Designing a minibinder against a bacterial DUF4258 domain-containing protein

The chemical problem at this site is that its greasy patches lie among charged and polar groups. A binder has to cover exposed hydrophobic side chains while leaving the neighboring lysines, carboxylates and backbone amides with either a partner or access to water.

The target sequence is: MNDIVAIVKKIKNRQYEFSKHAVDQTISRDISVSEVEQAISDNAVIIEDYPNDKYGPSCLILGYTQNGRPLHIQCSYPSRWLIKIITLYQPNPELWLENRVRKSK

The starting binder, with 91 residues, is: NELEVKSSGLRYSVELQFAFKTKEGAEKAKEEVSKLPRKDVKVLLFPPQPAPDDDEMFYQLQVFKSSDDKKELKELVDKVFEIAEEVEAEQ

Here is the predicted structure of the unmutated complex.
């Protein structure tokens, strides 16, 4: 099964949890749980891979809310009991080309 | 998919989810969260769920709150994580 497809399935089944850091970010950055679920949908893509993350292997997902808001969501791969959402934010266009590729300096 | 429209009048929300290895741990966590002196907190313990790669089961707990006050949400989050971590350490 494709990793993004498996992740989307877990999100649709509500089989995910937030890290404490990610919950704090939802509050401070005004990102709703509904927006997270909209972003991790059939149009979501994995844009970076993090094999040595502190919560184990994880990836960075680019997705868009219903209103077109871009979100970056870092989460674990789907082999866990619940997918762990590790961090989330709206990508800064000064740092990301088309929300997808890190800009060099 | 339910958008924030059904949270009518309340601007912010949190939805916390935790997985526990034992039913006793999950029930303890649910009990401790339910004792918190905070209103309008929904706590749901799911039926046992199969682990993806083996025959092991886990117990998923959900905690939900809406509020117009981010401080209330942050305080709930801090307490619920403290409870969940304590229960996990006891398993």
């Amino acid at each position: 099964m494709n990793d993004i497809v498996a992740i989307v399935k877990k999100i649709k089944n509500r089989q995910y949890e937030f890290s404490k850091h990610a919950v704090d970010q939802t509050i401070s950055r005004d990102i709703s749980v509904s927006e997270v679920e909209q972003a991790i949908s059939d149009n979501a893509v994995i844009i970076e891979d993090y094999p040595n993350d502190k919560y184990g292997p994880s990836c960075l997902i680019l997705g868009y809310t219903q209103n077109g808001r871009p979100l970056h969501i870092q989460c674990s791969y789907p082999s866990r009991w619940l997918i762990k959402i590790i961090t989330l934010y709206q990508p800064n266009p000064e740092l990301w080309l088309e929300n997808r590729v890190r800009k060099s300096k | 998919n339910e958008l924030e429209v059904k949270s009518s009048g309340l601007r912010y929300s949190v939805e916390l989810q935790f997985a526990f290895k034992t039913k006793e741990g999950a029930e303890k966590a649910k009990e401790e969260v339910s004792k918190l002196p905070r209103k309008d907190v929904k706590v749901l313990l799911f039926p046992p769920q199969p682990a993806p790669d083996d025959d092991e089961m886990f117990y998923q707990l959900q905690v939900f709150k809406s509020s117009d006050d981010k401080k209330e949400l942050k305080e709930l989050v801090d307490k619920v994580f403290e409870i969940a971590e304590e229960v996990e350490a006891e398993q």

All structures here are computed models of the complex, and all binding outcomes are predictions, not measurements.

At the start, the binder's first strand runs past target Tyr16 and Glu17 toward Trp81 and Leu82, while its second helix covers target Lys20, Val23 and Ile27. Each mutant is made from and compared with the best design so far, which I call the template.

The Q49E mutant is predicted to bind less favorably than the template. Binder Gln49, in the third strand, only grazes target Gln15. Glutamate replaces its neutral amide with a charge, but the mutant has no reliable docked position, so the cause is unclear.

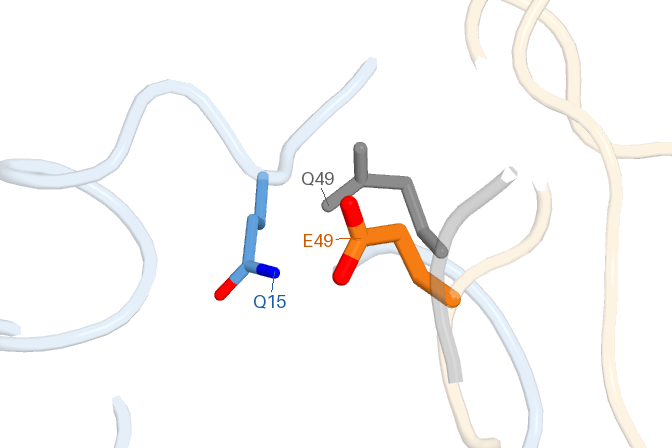
Q49E near target Gln15, with the old side chain gray, the new one orange and target residues blue, as in the other close-ups. Only one of the repeated predictions is pictured each time, with dashes for its possible hydrogen bonds; some don't hold up in repeat predictions, and the text doesn't count them.

With A19V and P52E, the predicted association is stronger. Binder Ala19, in the first strand, touched target Trp81 and Leu82. Valine rests against Glu17 and Leu82 and makes a backbone hydrogen bond to Glu17, while binder Gln17 gains bonds to the backbone of target Arg14 and Tyr16. In a loop, binder residue 52 trades proline's contact with target Arg80 for salt bridges to Lys9 and Lys10. Valine's preference for strands and the charge pairing could both help, and both substitutions enter the template.

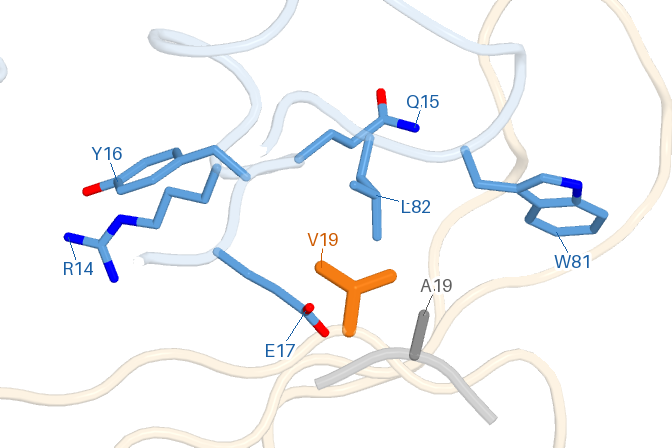
A19V with target Arg14 through Glu17, Trp81 and Leu82.

The binder with V19G and F46Q should bind far less avidly. Glycine loses the backbone bond and close fit to target Glu17, and binder Gln17 lets go of the Arg14 backbone. Binder loop position 46 makes no lasting contact either way. I suspect flexible glycine loosens the strand, though the pair cannot be separated.

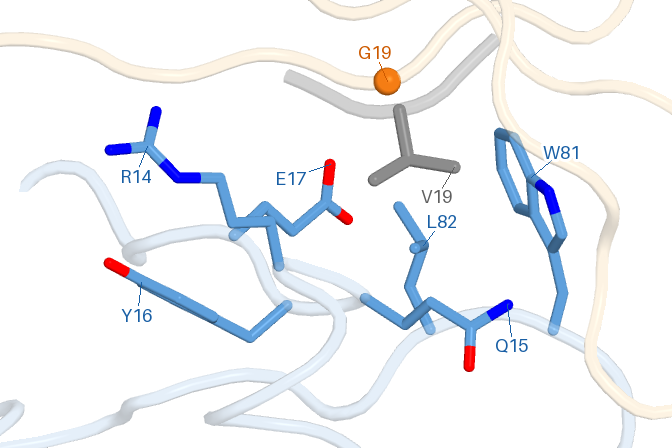
V19G with target Arg14 through Glu17, Trp81 and Leu82.

Relative to the template, Q17S probably binds far worse. Glutamine reached from the first strand to the backbone of target Arg14 and Tyr16, whereas serine only brushes Tyr16 and Glu17. Binder Val19 also loses its hold on Glu17, and a new bond from binder Lys70 to the Ser28 backbone does not compensate. Serine seems too short to anchor this stretch.

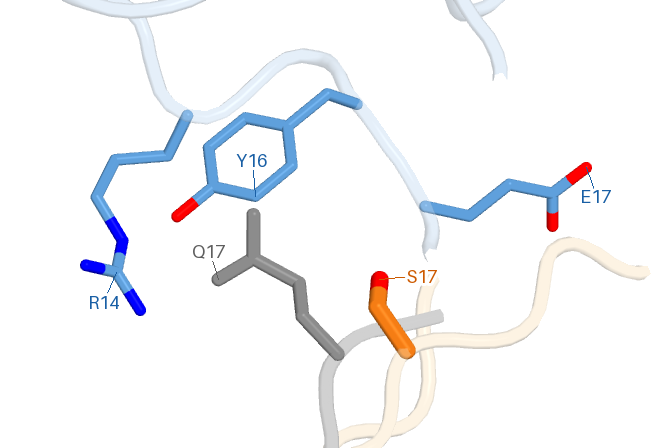
Q17S with target Arg14, Tyr16 and Glu17.

Given V19D and F46Y, predicted binding drops sharply. No dependable complex emerges, so the new contacts are unknown. Binder Phe46 had no lasting contact to lose, but aspartate would put a negative charge where valine met target Glu17 and hydrophobic Leu82, a plausible source of trouble.

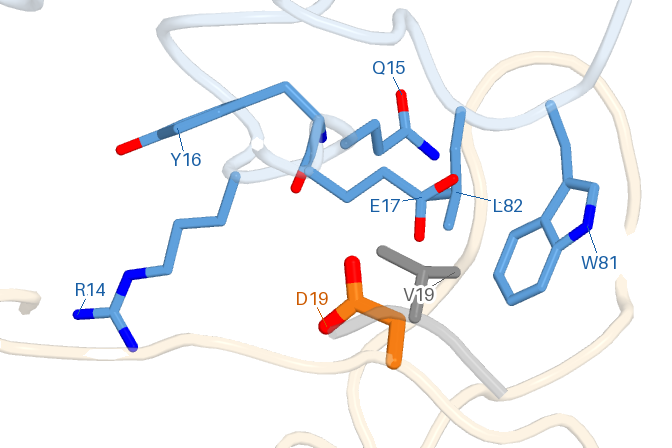
V19D with target Arg14 through Glu17, Trp81 and Leu82.

The Q62V mutant is predicted to bind far more favorably and becomes the template. Binder Gln62, in the fourth strand, only skimmed target Arg14, and valine makes no persistent contact. Binder Phe58 now leans on Arg14, while Gln17 loses its bond to that residue's backbone. These shifts hardly explain so large a gain; valine may stabilize the binder's sheet.

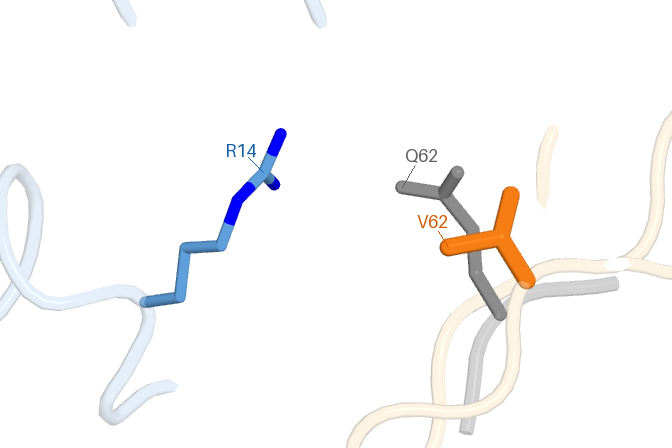
Q62V near target Arg14.

In the D78S mutant, the predicted interaction is weaker. Binder Asp78, on the second helix, lay against target Lys20 and formed a salt bridge with it. Serine hardly reaches the lysine, and binder Val77 loses touch with it too. Despite new contacts with target Lys10 and Ser28 elsewhere, the lost charge pair appears to matter.

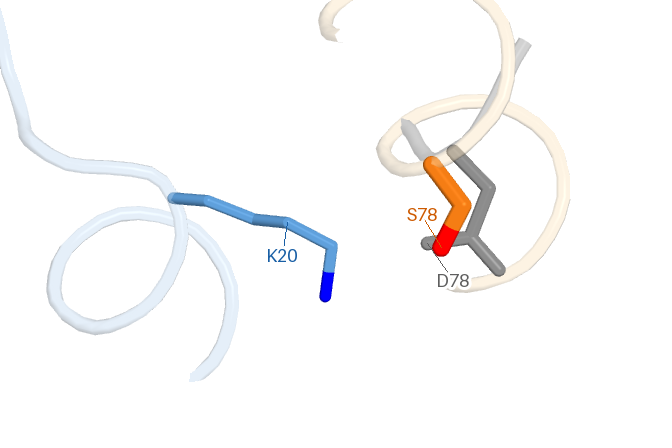
D78S beside target Lys20.

The binder carrying V5D and D69S should bind more avidly, and both substitutions are kept. These are loop positions with no sustained target contact before or after. Binder Gln17 shifts its hydrogen bond from the backbone of target Tyr16 to the side chain, but the contacts offer no clear reason for the gain.

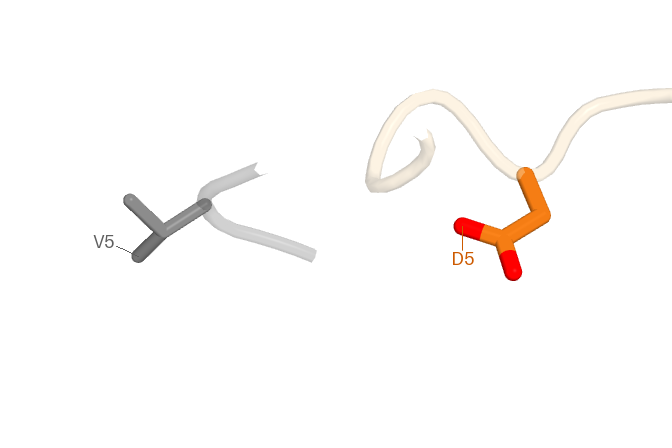
V5D, with the old binder overlaid on the new pose and no target residue close enough to draw.

L16M with L44R probably binds about the same, so the template stays. In the binder's first strand, methionine covers target Val23 as leucine did, a reasonable exchange between similarly sized hydrophobes. Position 44, in the second strand, stays out of contact, and binder Gln17 switches back to the Tyr16 backbone.

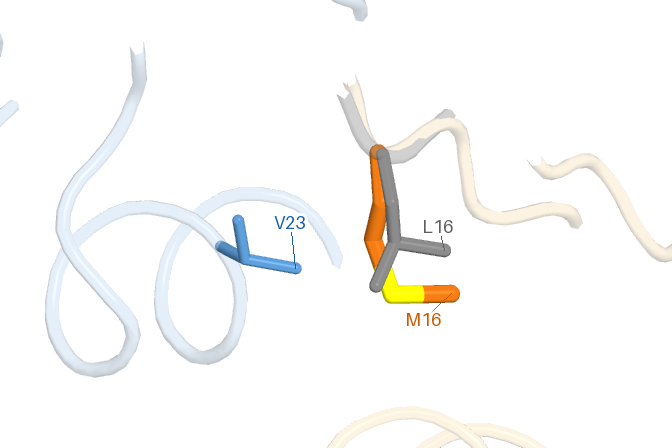
L16M beside target Val23.

With K74L and L76Y, both on the second helix, predicted binding stays about level. Leucine settles against target Asp24 and Ile27, which lysine only brushed, and position 76 makes no lasting contact either way. Meanwhile, a bond from binder Gln49 to target Asn13 and the contact of Val77 with Lys20 disappear, perhaps offsetting any benefit.

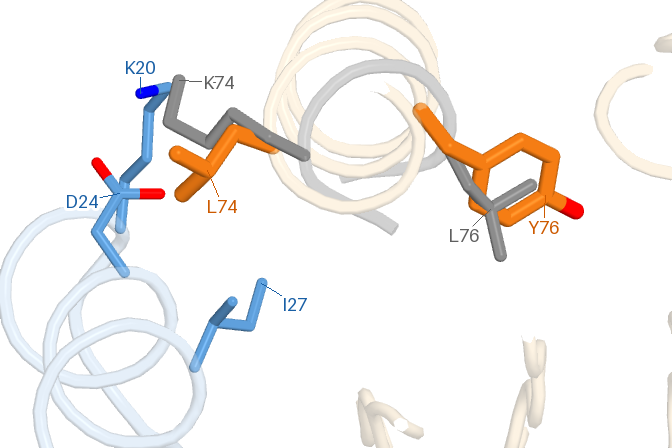
K74L and L76Y with target Lys20, Asp24 and Ile27.

The modeled F46W mutant binds about as favorably as the template. By now the binder's loop residue Phe46 lies against target Arg14, and tryptophan does likewise, while binder Glu52 gains contact with Lys10. Aromatic faces suit arginine, and the smaller ring seems sufficient.

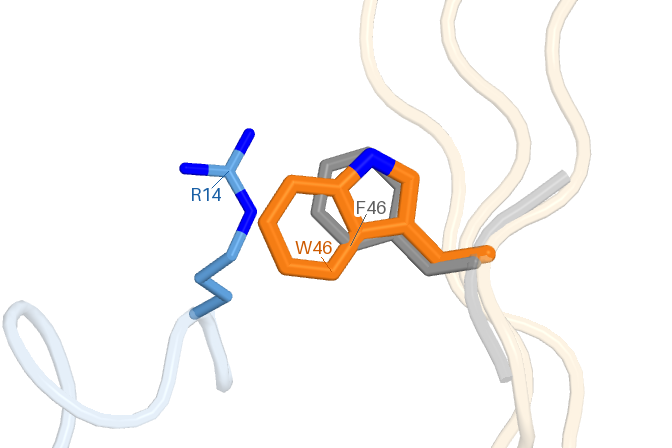
F46W beside target Arg14.

In the K21R mutant, predicted binding is about as strong as before. Either side chain reaches from a binder loop to lie on target Trp81, as one might expect of long cationic residues beside an indole ring.

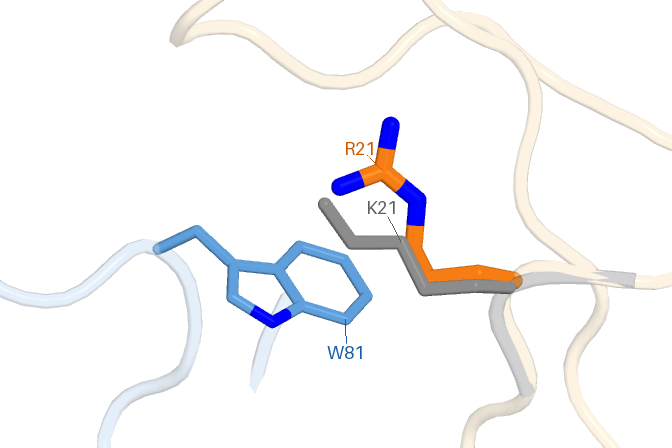
K21R beside target Trp81.

The binder with L3I should bind about as avidly as the template. This conservative swap sits in the N-terminal loop, where neither residue engages the target.

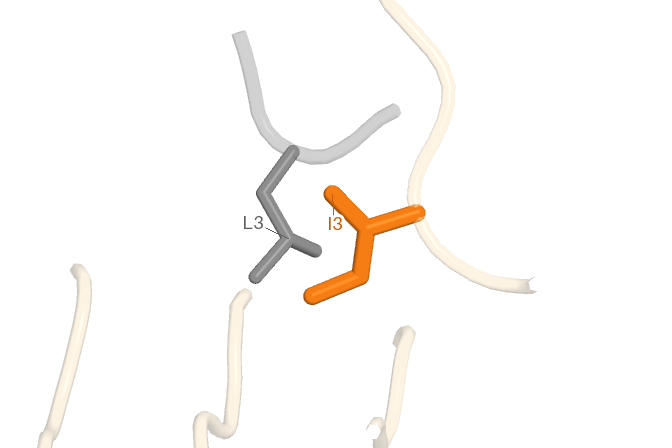
L3I, with the old binder overlaid on the new pose and no target residue close enough to draw.

P50A with K74L probably binds much like the template too. Binder residue 50, in the third strand, hydrogen-bonds to target Asn13 through its backbone, which alanine preserves. Leu74 again meets target Asp24 and Ile27, and again the added contact brings no evident gain.

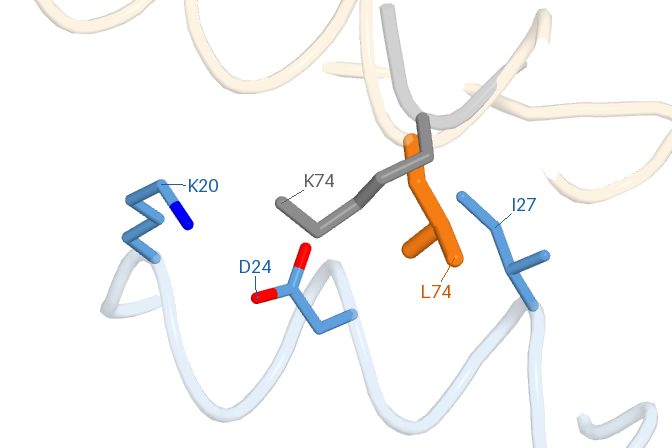
K74L with target Lys20, Asp24 and Ile27.

Given F18N and V77M, predicted binding drops. On the binder's helix, methionine keeps valine's contacts with target Lys20 and Val23 and adds Asp24. In the first strand, asparagine loses phenylalanine's faint touch on target Glu17. Binder Val19 also releases Glu17, and Gln49 loses its bond to the Asn13 backbone. A disturbed strand may outweigh new contacts with target Ser28 and Leu82, but either substitution could be responsible.

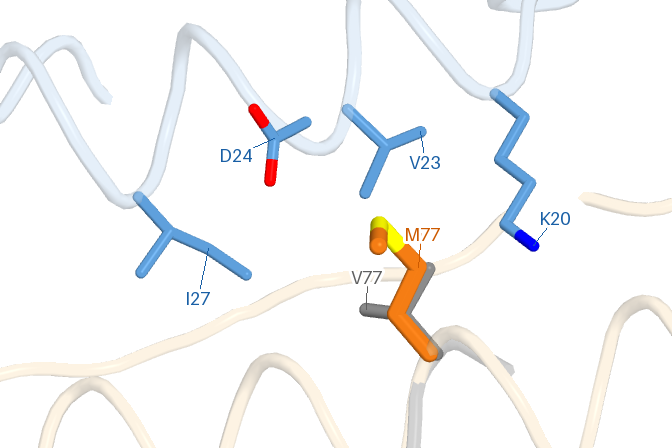
V77M with target Lys20, Val23, Asp24 and Ile27.

The mutant with K21W and Q49E is expected to bind less favorably than the template. Trp21 keeps lysine's contact with target Trp81. Binder Gln49 by this point hydrogen-bonds to both the backbone and side chain of target Asn13, and glutamate loses those bonds, plausibly because its side chain cannot donate one. Binder Asp53 also leaves Gln15 and Trp81, and Lys70 loses its salt bridge to Asp30. Since Q49E alone was unfavorable earlier, it is the likelier cause.

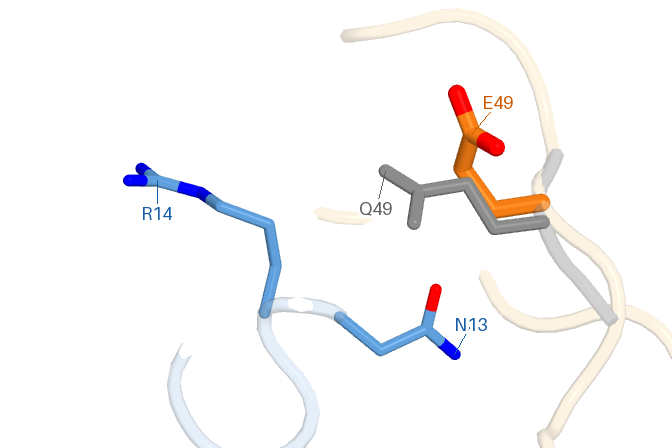
Q49E with target Asn13 and Arg14.

The best design overall carries V5D, A19V, P52E, Q62V and D69S. It is predicted to bind far better than the starting binder, with a confidently modeled interface.

Its sequence is: NELEDKSSGLRYSVELQFVFKTKEGAEKAKEEVSKLPRKDVKVLLFPPQPAEDDDEMFYQLVVFKSSDSKKELKELVDKVFEIAEEVEAEQ

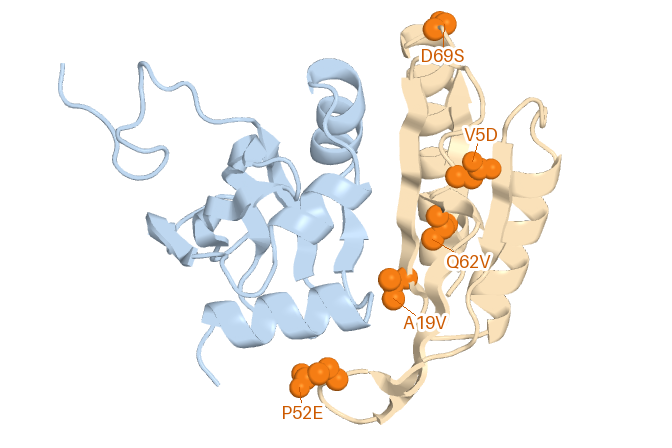
The final complex, with the target pale blue, the binder pale orange and side chains that differ from the start as orange spheres.

For this target, the predictions favor a well-anchored first strand. Binder position 17 wants glutamine's reach and hydrogen bonding toward target Tyr16. Position 19 suits valine, which covers Trp81 and Leu82 while its backbone bonds to Glu17. Nearby, the models favor a neutral amide at binder 49 for target Asn13, and accept either tested aromatic at 46 for Arg14 and either lysine or arginine at 21 for Trp81. The acidic loop of binder Glu52 and Asp53 faces target Lys9 and Lys10, with Asp53 providing the final salt bridge.

Along the target's helix, the favored design places hydrophobic binder residues Val14, Leu16, Leu73, Val77 and Phe81 over Val23 and Ile27. A carboxylate at binder 78 pairs with target Lys20, and binder Lys70 with Asp30. Valine is strongly favored over glutamine at binder 62, even without direct contact.

The predictions argue against serine at binder 17 or 78 and glutamate at 49. Glycine or aspartate at 19, and F18N with V77M, also look worth avoiding, though the evidence there comes only from double mutants.